The starting design is an antibody Fv that sits on a largely helical face of an ABM domain-containing protein from Actinomycetes.

Target sequence: MSYVLRAEWTIGEGHTDTVLKALAELGPLSRREPGNKIYQPYQAPDRPDVIHIFEVYEDESAFQAHIDSDHYQRLVIGTVAPLLVDRQRAVFHTLDL

Starting design: VH: QVQLVESGGGSVQPGRSLRLSCEASGFDFSDYAMHWVRQPPGKGLEWVSSISPDGDVIAYADSVKGRFTISRDNARNSLYLQMNSLRLEDTAFYYCAKEGDEYLYGGMVLDYWGQGTLVTVSS VL: QSVLTQPPSASGTPGQRVTISCSGSSSNVGETYVYWYQQLPGTAPKLLIYRNNERASGVPDRFSGSRSGTSASLAISGLRSEDEADYYCAAADFDKLIPAVFGTGTKVTVL

Structure prediction before any mutation:
């Protein structure tokens, strides 16, 4: 069973490029975490101001290590969060089928 | 060298308005998000509002939404808080605060604060 | 609105160690760095600790911070009369997009 996160960030007007730049740094760092399986931002072509992130971790403790990391704190909390007007996160588990 | 100087406080009756100002110096004002934080006399700190460096992303505490308006003038290095429909519970010292550099602090922090300006709302 | 819980007071004699707890939630203390502010009587708050346990410039090494789970702690070792102040923890809340959720504050008295 893997731990799945789906995040949704709604970006304030004029800040999409700044958030994408932060994600360009955050993505590779997150994928290098020992417990990360997937870290994939995506967006709809007609809503570039809304970023979705599909994340898969080995378990909940691997996700906790991600949020405790320097790159999460600096880039997500320090850079991205002040530029958001809305934010959603949902937790899922993989089905072993 | 960073300085933040608040002004515009005073005593008013409930339902009236005040406009607070904060003059900034010693840093590149337009590069940093700015905040208002309040403190009722003898009580704790409460975050009130924030505004992004360019002014486009604004947030308010639920207790002030619809009554207070934050704004900034980057050409004048000034931050403002328009406070309408003031209530007794808005009585507090109001501090202007600078958001810190995330490379230095690793996340969000208010690294420099002004001296505060007192707003008293009383009948 | 949201608030982090601290004891209302703490006291010690000069040279003693005083600790101040800070209790939050998974969306604030559990997810973001904890900061500590010192507020001397009649003055504005001043940054004391950042990144859970790093001292701001000019802060003596007798101040230390820690975080575990949804709780944080500030310790003052070798207590001095100039440490008499109010102390506030703070963290962002990423679920609510609140940049600074403050603790209830702790008044430290040097006896």
């Amino acid at each position: 069973m893997s731990y799945v996160l789906r995040a949704e960030w709604t970006i304030g007007e004029g800040h999409t490029d700044t958030v994408l730049k932060a994600l360009a740094e955050l993505g590779p760092l997150s994928r290098r975490e020992p417990g990360n399986k997937i870290y994939q931002p995506y967006q709809a072509p007609d809503r570039p101001d809304v970023i979705h992130i599909f994340e898969v971790y080995e378990d909940e403790s691997a996700f906790q290590a991600h949020i405790d990391s320097d790159h999460y704190q600096r880039l997500v909390i320090g850079t991205v969060a002040p530029l958001l007007v809305d934010r959603q996160r949902a937790v899922f588990h993989t089905l072993d089928l | 060298q960073v300085q933040l100087v608040e002004s515009g406080g005073g005593s008013v009756q409930p339902g009236r308005s005040l406009r607070l100002s904060c003059e900034a110096s010693g840093f590149d004002f337009s590069d940093y998000a700015m905040h208002w934080v309040r403190q009722p006399p003898g009580k704790g700190l409460e975050w009130v509002s924030s505004i992004s460096p360019d002014g486009d992303v604004i947030a308010y505490a639920d207790s002030v939404k619809g009554r207070f308006t934050i704004s900034r003038d980057n050409a004048r290095n000034s931050l403002y808080l328009q406070m309408n429909s003031l209530r007794l519970e808005d009585t507090a010292f109001y501090y202007c605060a600078k958001e810190g550099d995330e490379y230095l602090y690793g996340g969000m922090v208010l690294d420099y604060w002004g001296q505060g300006t007192l707003v008293t709302v009383s009948s | 609105q949201s608030v982090l819980t601290q004891p209302p007071s703490a006291s010690g004699t000069p040279g003693q160690r005083v600790t101040i707890s800070c209790s939050g939630s998974s969306s604030n203390v559990g997810e973001t760095y904890v900061y500590w502010y010192q507020q001397l009587p009649g003055t504005a708050p001043k940054l004391l600790i950042y990144r859970n346990n790093e001292r701001a410039s000019g802060v003596p090494d007798r101040f230390s911070g820690s975080r575990s789970g949804t709780s944080a702690s500030l310790a003052i070792s070798g207590l001095r009369s100039e440490d008499e102040a109010d102390y506030y923890c703070a963290a962002a809340d990423f679920d609510k997009l609140i940049p600074a959720v403050f603790g209830t504050g702790t008044k430290v008295t040097v006896l």

All structures and outcomes here come from comparing computed models of the complex, and none is measured. Numbering runs sequentially along each chain, not by an antibody scheme. Binder residues are marked VH or VL, and unmarked residues belong to the target.

CDR-L1 lies along the helical stretch from Ile67 to Ile77, while CDR-L3 puts VL Phe94 against Val76, Ile77, Ala81, Leu84 and Arg87. Salt bridges flank this area: VL Arg51 with Asp70, VL Arg67 with Asp68, VL Asp95 with Arg87, and VL Glu31 with Arg87 and Arg89. CDR-H3 meets Arg74, Gly78 and Thr79, and CDR-H2 reaches Gly12, His15 and Leu83.

Round 1 makes the replacement VH p.Gly107Leu in CDR-H3, and predicted binding strength seems level with the starting design. The glycine only grazes Gln73 and Gly78, whereas leucine packs against Ile77 and Gly78. However, VH Glu102 loses its hydrogen bond to Thr79, and VH Tyr103 and VH Gly106 lose their hold on Arg74, so gains and losses may cancel. The starting design remains the current lead.

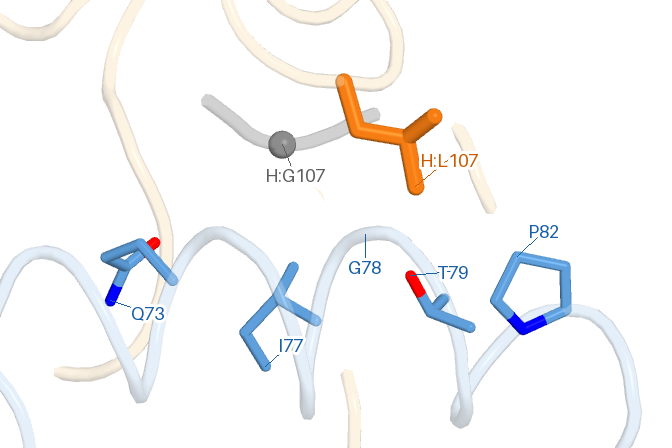
VH p.Gly107Leu near Gln73, Ile77 and Gly78, with the old side chain gray, the new one orange and target residues blue. Each close-up shows one of several predicted models, with close polar atoms joined by dashes; the text follows the consensus of the predictions, so the two can differ.

Round 2 assesses VH p.Tyr103Arg, also in CDR-H3, and modelled binding is on par with the current lead. Tyrosine rests against Arg74, while the new arginine hardly reaches it. That packing appears to contribute little, though the tyrosine is kept.

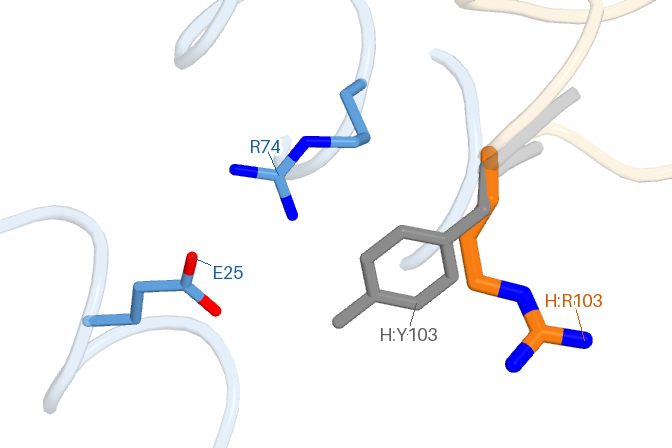
VH p.Tyr103Arg with target Glu25 and Arg74.

Round 3 looks at VL p.Ala56Pro in CDR-L2, which doesn't move predicted binding. Neither residue makes a lasting contact with the target, so any backbone stiffening from proline seems to go unfelt at the interface. Alanine stays.

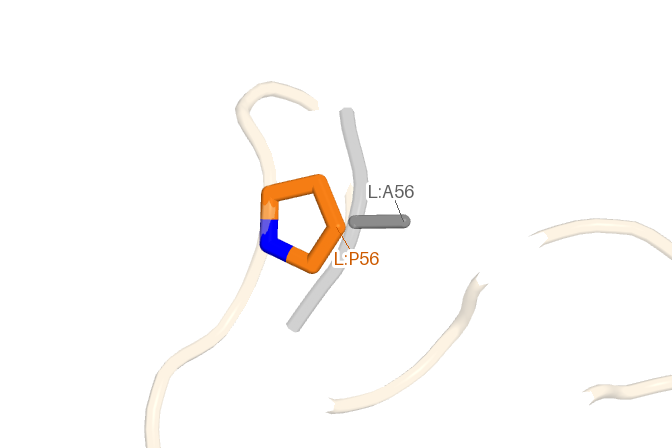
VL p.Ala56Pro, with no target residue near enough to draw.

Under VL p.Gly30His in round 4, computed affinity moves downward. This CDR-L1 glycine lies at the edge of contact with Gln64, Ile67 and Asp68. Histidine packs against Gln64 and hydrogen bonds to it, and VH Glu102 adds packing on Thr79, so the contacts don't explain the decline. The loop may need glycine's small size or backbone freedom, and glycine is retained.

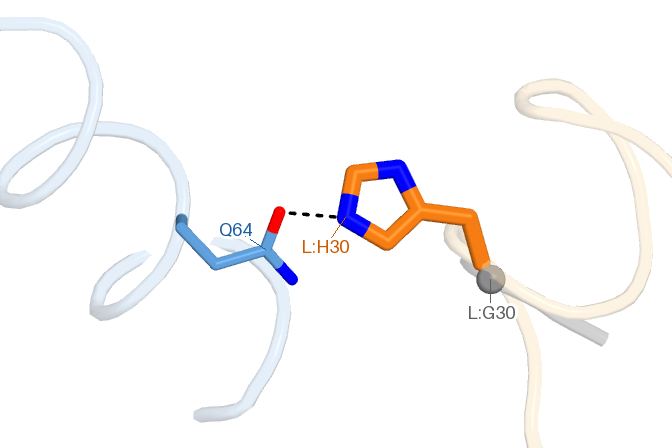
VL p.Gly30His with target Gln64.

In round 5, predicted binding strength for VH p.Asp54Thr seems level with the current lead. The CDR-H2 aspartate hydrogen bonds to His15, while threonine finds no stable partner. The backbone bond between VH Gly106 and Arg74 goes too, suggesting that neither bond is essential. The replacement is not carried forward.

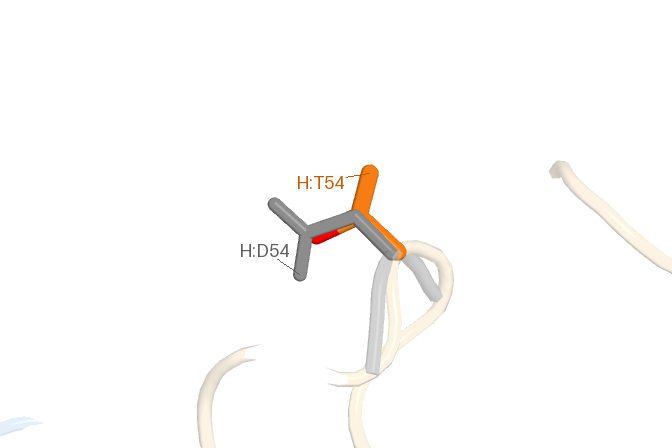
VH p.Asp54Thr, with the old binder laid onto the new pose and no target residue near enough to draw.

It is VL p.Gly30Val that round 6 assesses, and its modelled binding is weaker than that of the current lead. Where glycine skims Gln64, Ile67 and Asp68, valine cannot be placed with confidence, so any explanation is tentative. Still, two quite different side chains now fare worse here, which fits a preference for glycine. The current lead stands.

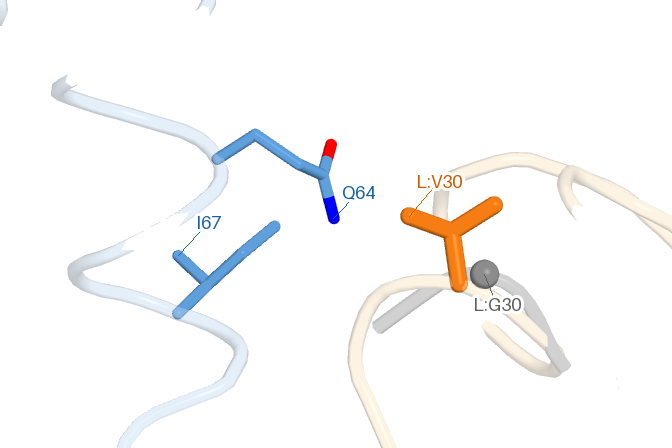
VL p.Gly30Val with target Gln64 and Ile67.

Round 7 turns to VL p.Glu31Leu in CDR-L1, which leaves predicted binding about where it is. Leucine keeps the packing on Ile67 and the backbone hydrogen bond to Gln73, but gives up glutamate's contacts with Tyr72 and its salt bridges to Arg87 and Arg89. VL Asp95 picks up Arg89, which may compensate. The charge seems dispensable here, but with no gain, glutamate stays.

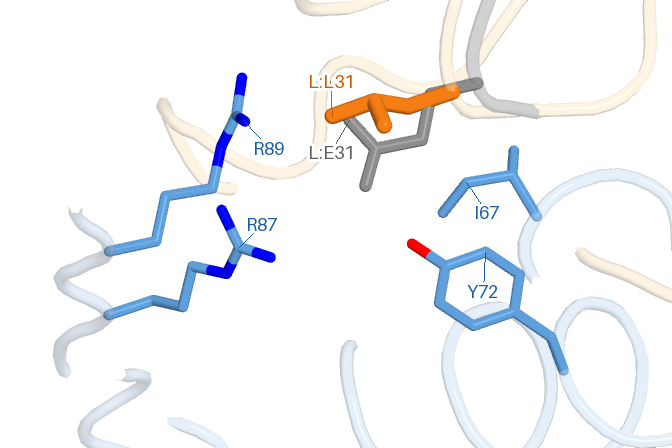
VL p.Glu31Leu with target Ile67, Tyr72, Arg87 and Arg89.

With VL p.Tyr33His in round 8, expected affinity holds about steady. Both rings pack against Gln73 from CDR-L1, and the backbone hydrogen bond to that residue persists, so the smaller ring appears to do the same job. The VH Gly106 bond to Arg74 again disappears without evident cost. Tyrosine is kept.

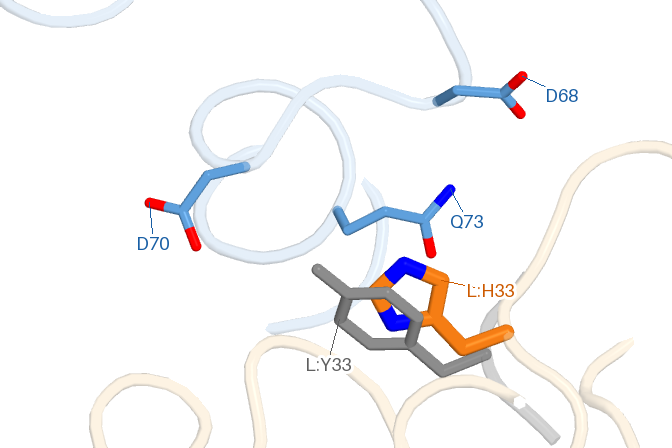
VL p.Tyr33His with target Asp68, Asp70 and Gln73.

In round 9, predicted binding strength for VH p.Asp56Arg seems higher than for the current lead. The CDR-H2 aspartate only brushes Glu13 and His15, and arginine is similarly glancing against Glu13, Gly14 and His15. Elsewhere, VL Glu31 loses its bridge to Arg87, so direct contacts don't account for the gain. Swapping a negative charge for a positive one near Glu13 plausibly helps at longer range. This variant becomes the current lead.

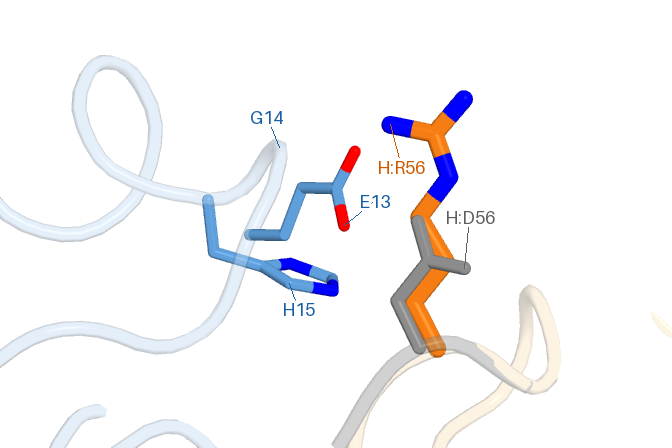
VH p.Asp56Arg with target Glu13, Gly14 and His15.

Round 10 assesses VH p.Val57Leu, next along CDR-H2, and modelled binding is far weaker than that of the current lead. Valine fits against Gly12, His15 and Leu83, but leucine keeps only Leu83. The VH Asp54 bond to His15 goes, as do the VH Glu102 and VH Gly106 contacts with Arg74, although VL Glu31 regains Arg87. The longer side chain probably disturbs how VH seats on the target, and valine stays.

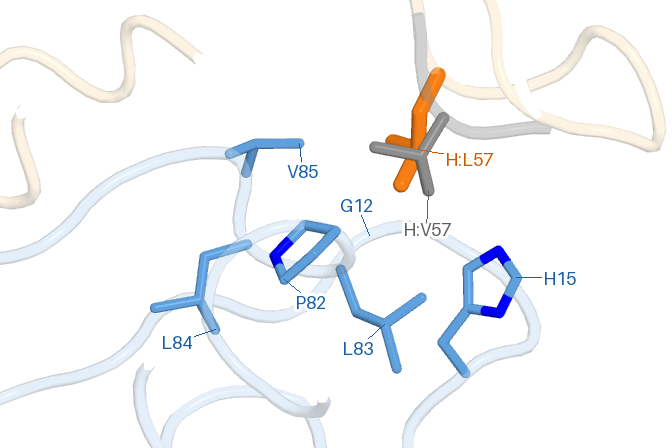
VH p.Val57Leu with target Gly12, His15, Leu83 and their neighbors.

Round 11 looks at VL p.Arg51Tyr in CDR-L2, which sharply impairs predicted binding. Arginine forms a salt bridge with Asp70, whereas the neutral tyrosine makes no consistent contact. VH Glu102 also loses its packing on Arg74. The size of the drop suggests that this charge pair is an anchor, and arginine is retained.

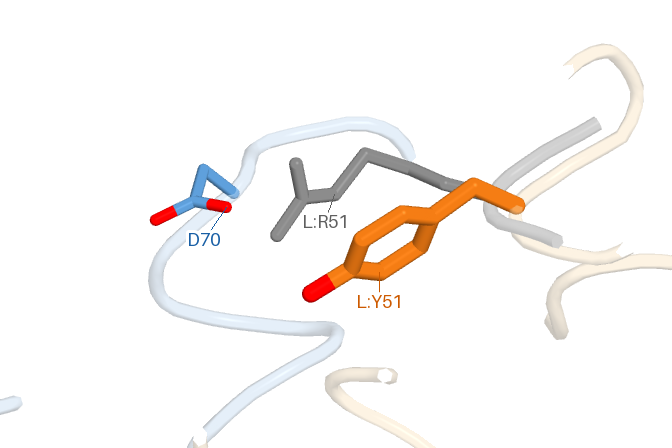
VL p.Arg51Tyr with target Asp70.

Under VL p.Phe94Ile in round 12, computed affinity falls. The CDR-L3 phenylalanine spans Val76, Ile77, Ala81, Leu84 and Arg87, while isoleucine reaches only Ile77 and Arg87. VL Glu31 recovers its bridge to Arg87, but VL Gly30 loses a backbone hydrogen bond to Gln64. Hydrophobicity alone seems insufficient without the breadth of the ring, so phenylalanine stays.

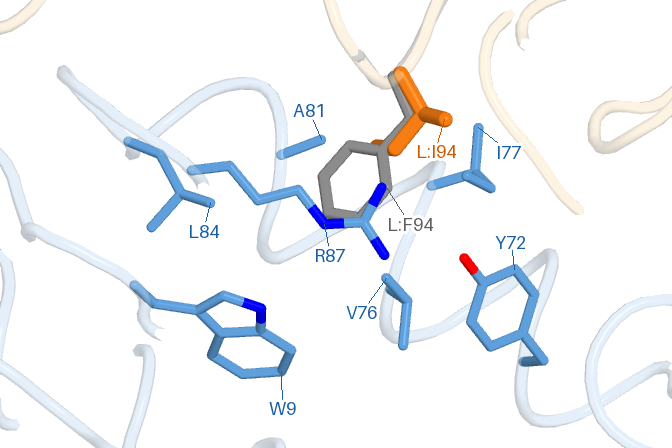
VL p.Phe94Ile with target residues including Val76, Ile77, Ala81, Leu84 and Arg87.

In round 13, predicted binding strength for VH p.Gly106Val seems level with the current lead. This CDR-H3 position trades a backbone-to-backbone hydrogen bond with Arg74 for packing against Gln73 and Arg74, and VL Glu31 regains Arg87. Against that, VH Asp54 lets go of His15, VH Val57 of Gly12 and VH Glu102 of Arg74. It looks like an even exchange, and glycine is kept.

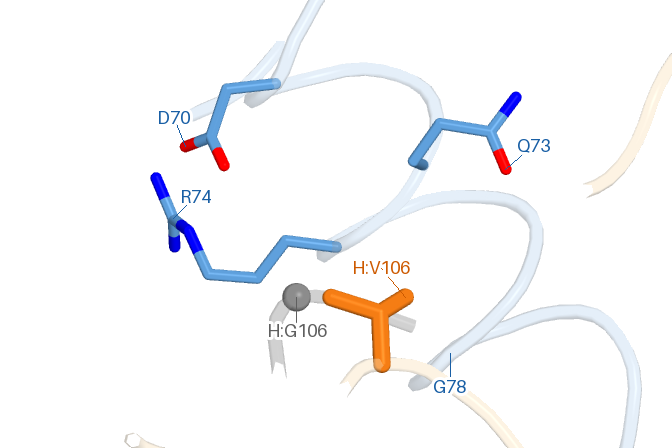
VH p.Gly106Val with target Asp70, Gln73, Arg74 and Gly78.

It is VH p.Met108Gln in CDR-H3 that round 14 assesses, and its modelled binding is stronger than that of the current lead. Methionine scarcely meets Ile77 and Gly78, whereas glutamine settles against Ile77 and Pro82. No new hydrogen bond to the target appears, so the polar side chain probably helps through better fit. It joins VH Arg56 in the current lead.

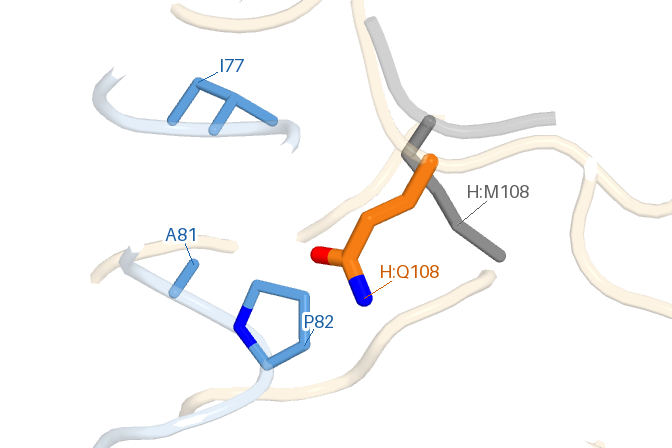
VH p.Met108Gln with target Ile77, Ala81 and Pro82.

Round 15 turns to VL p.Glu31Trp, which improves predicted binding. Tryptophan preserves glutamate's packing on Ile67 and Tyr72, the hydrogen bond to Tyr72 and the backbone bond to Gln73, and adds packing against Phe63, Arg87 and Arg89. The salt bridge to Arg89 passes to VL Asp95. Leucine produces the same handover without a gain, so the benefit likely comes from the broad indole and its ability to hydrogen bond. The replacement is carried forward.

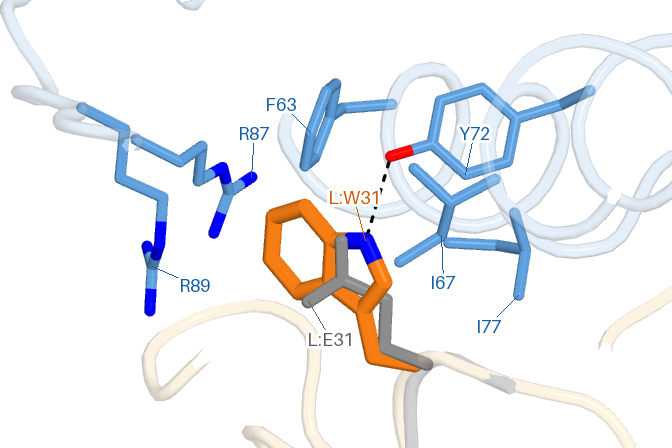
VL p.Glu31Trp with target Phe63, Ile67, Tyr72, Arg87 and Arg89.

The best design overall combines VH p.Asp56Arg, VH p.Met108Gln and VL p.Glu31Trp. It is predicted to bind far better than the start, and its interface is modelled with confidence.

Final design: VH: QVQLVESGGGSVQPGRSLRLSCEASGFDFSDYAMHWVRQPPGKGLEWVSSISPDGRVIAYADSVKGRFTISRDNARNSLYLQMNSLRLEDTAFYYCAKEGDEYLYGGQVLDYWGQGTLVTVSS VL: QSVLTQPPSASGTPGQRVTISCSGSSSNVGWTYVYWYQQLPGTAPKLLIYRNNERASGVPDRFSGSRSGTSASLAISGLRSEDEADYYCAAADFDKLIPAVFGTGTKVTVL

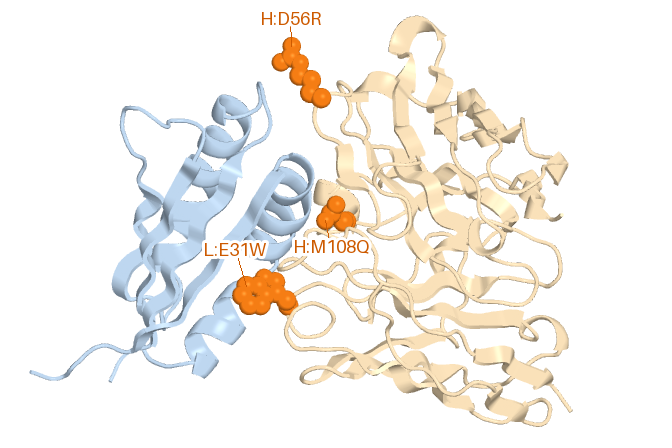
The final complex, with the target pale blue, the binder pale orange and side chains that differ from the start as orange spheres.

Against this target, the predictions favor broad aromatic side chains at two sites: tryptophan at VL 31, reaching from Phe63 and Tyr72 to Arg87 and Arg89, and phenylalanine at VL 94, over the hydrophobic patch around Ile77. They favor arginine at VL 51 to pair with Asp70, a compact valine at VH 57 beside Gly12 and Leu83, arginine at VH 56 near Glu13, and glutamine at VH 108 against Ile77 and Pro82. The replacements tried at VH 54, 103, 106 and 107 and at VL 33 and 56 make little difference. The changes to avoid, by these predictions, are lengthening VH Val57 and removing the charge of VL Arg51, followed by adding bulk at VL Gly30 and giving up the ring of VL Phe94.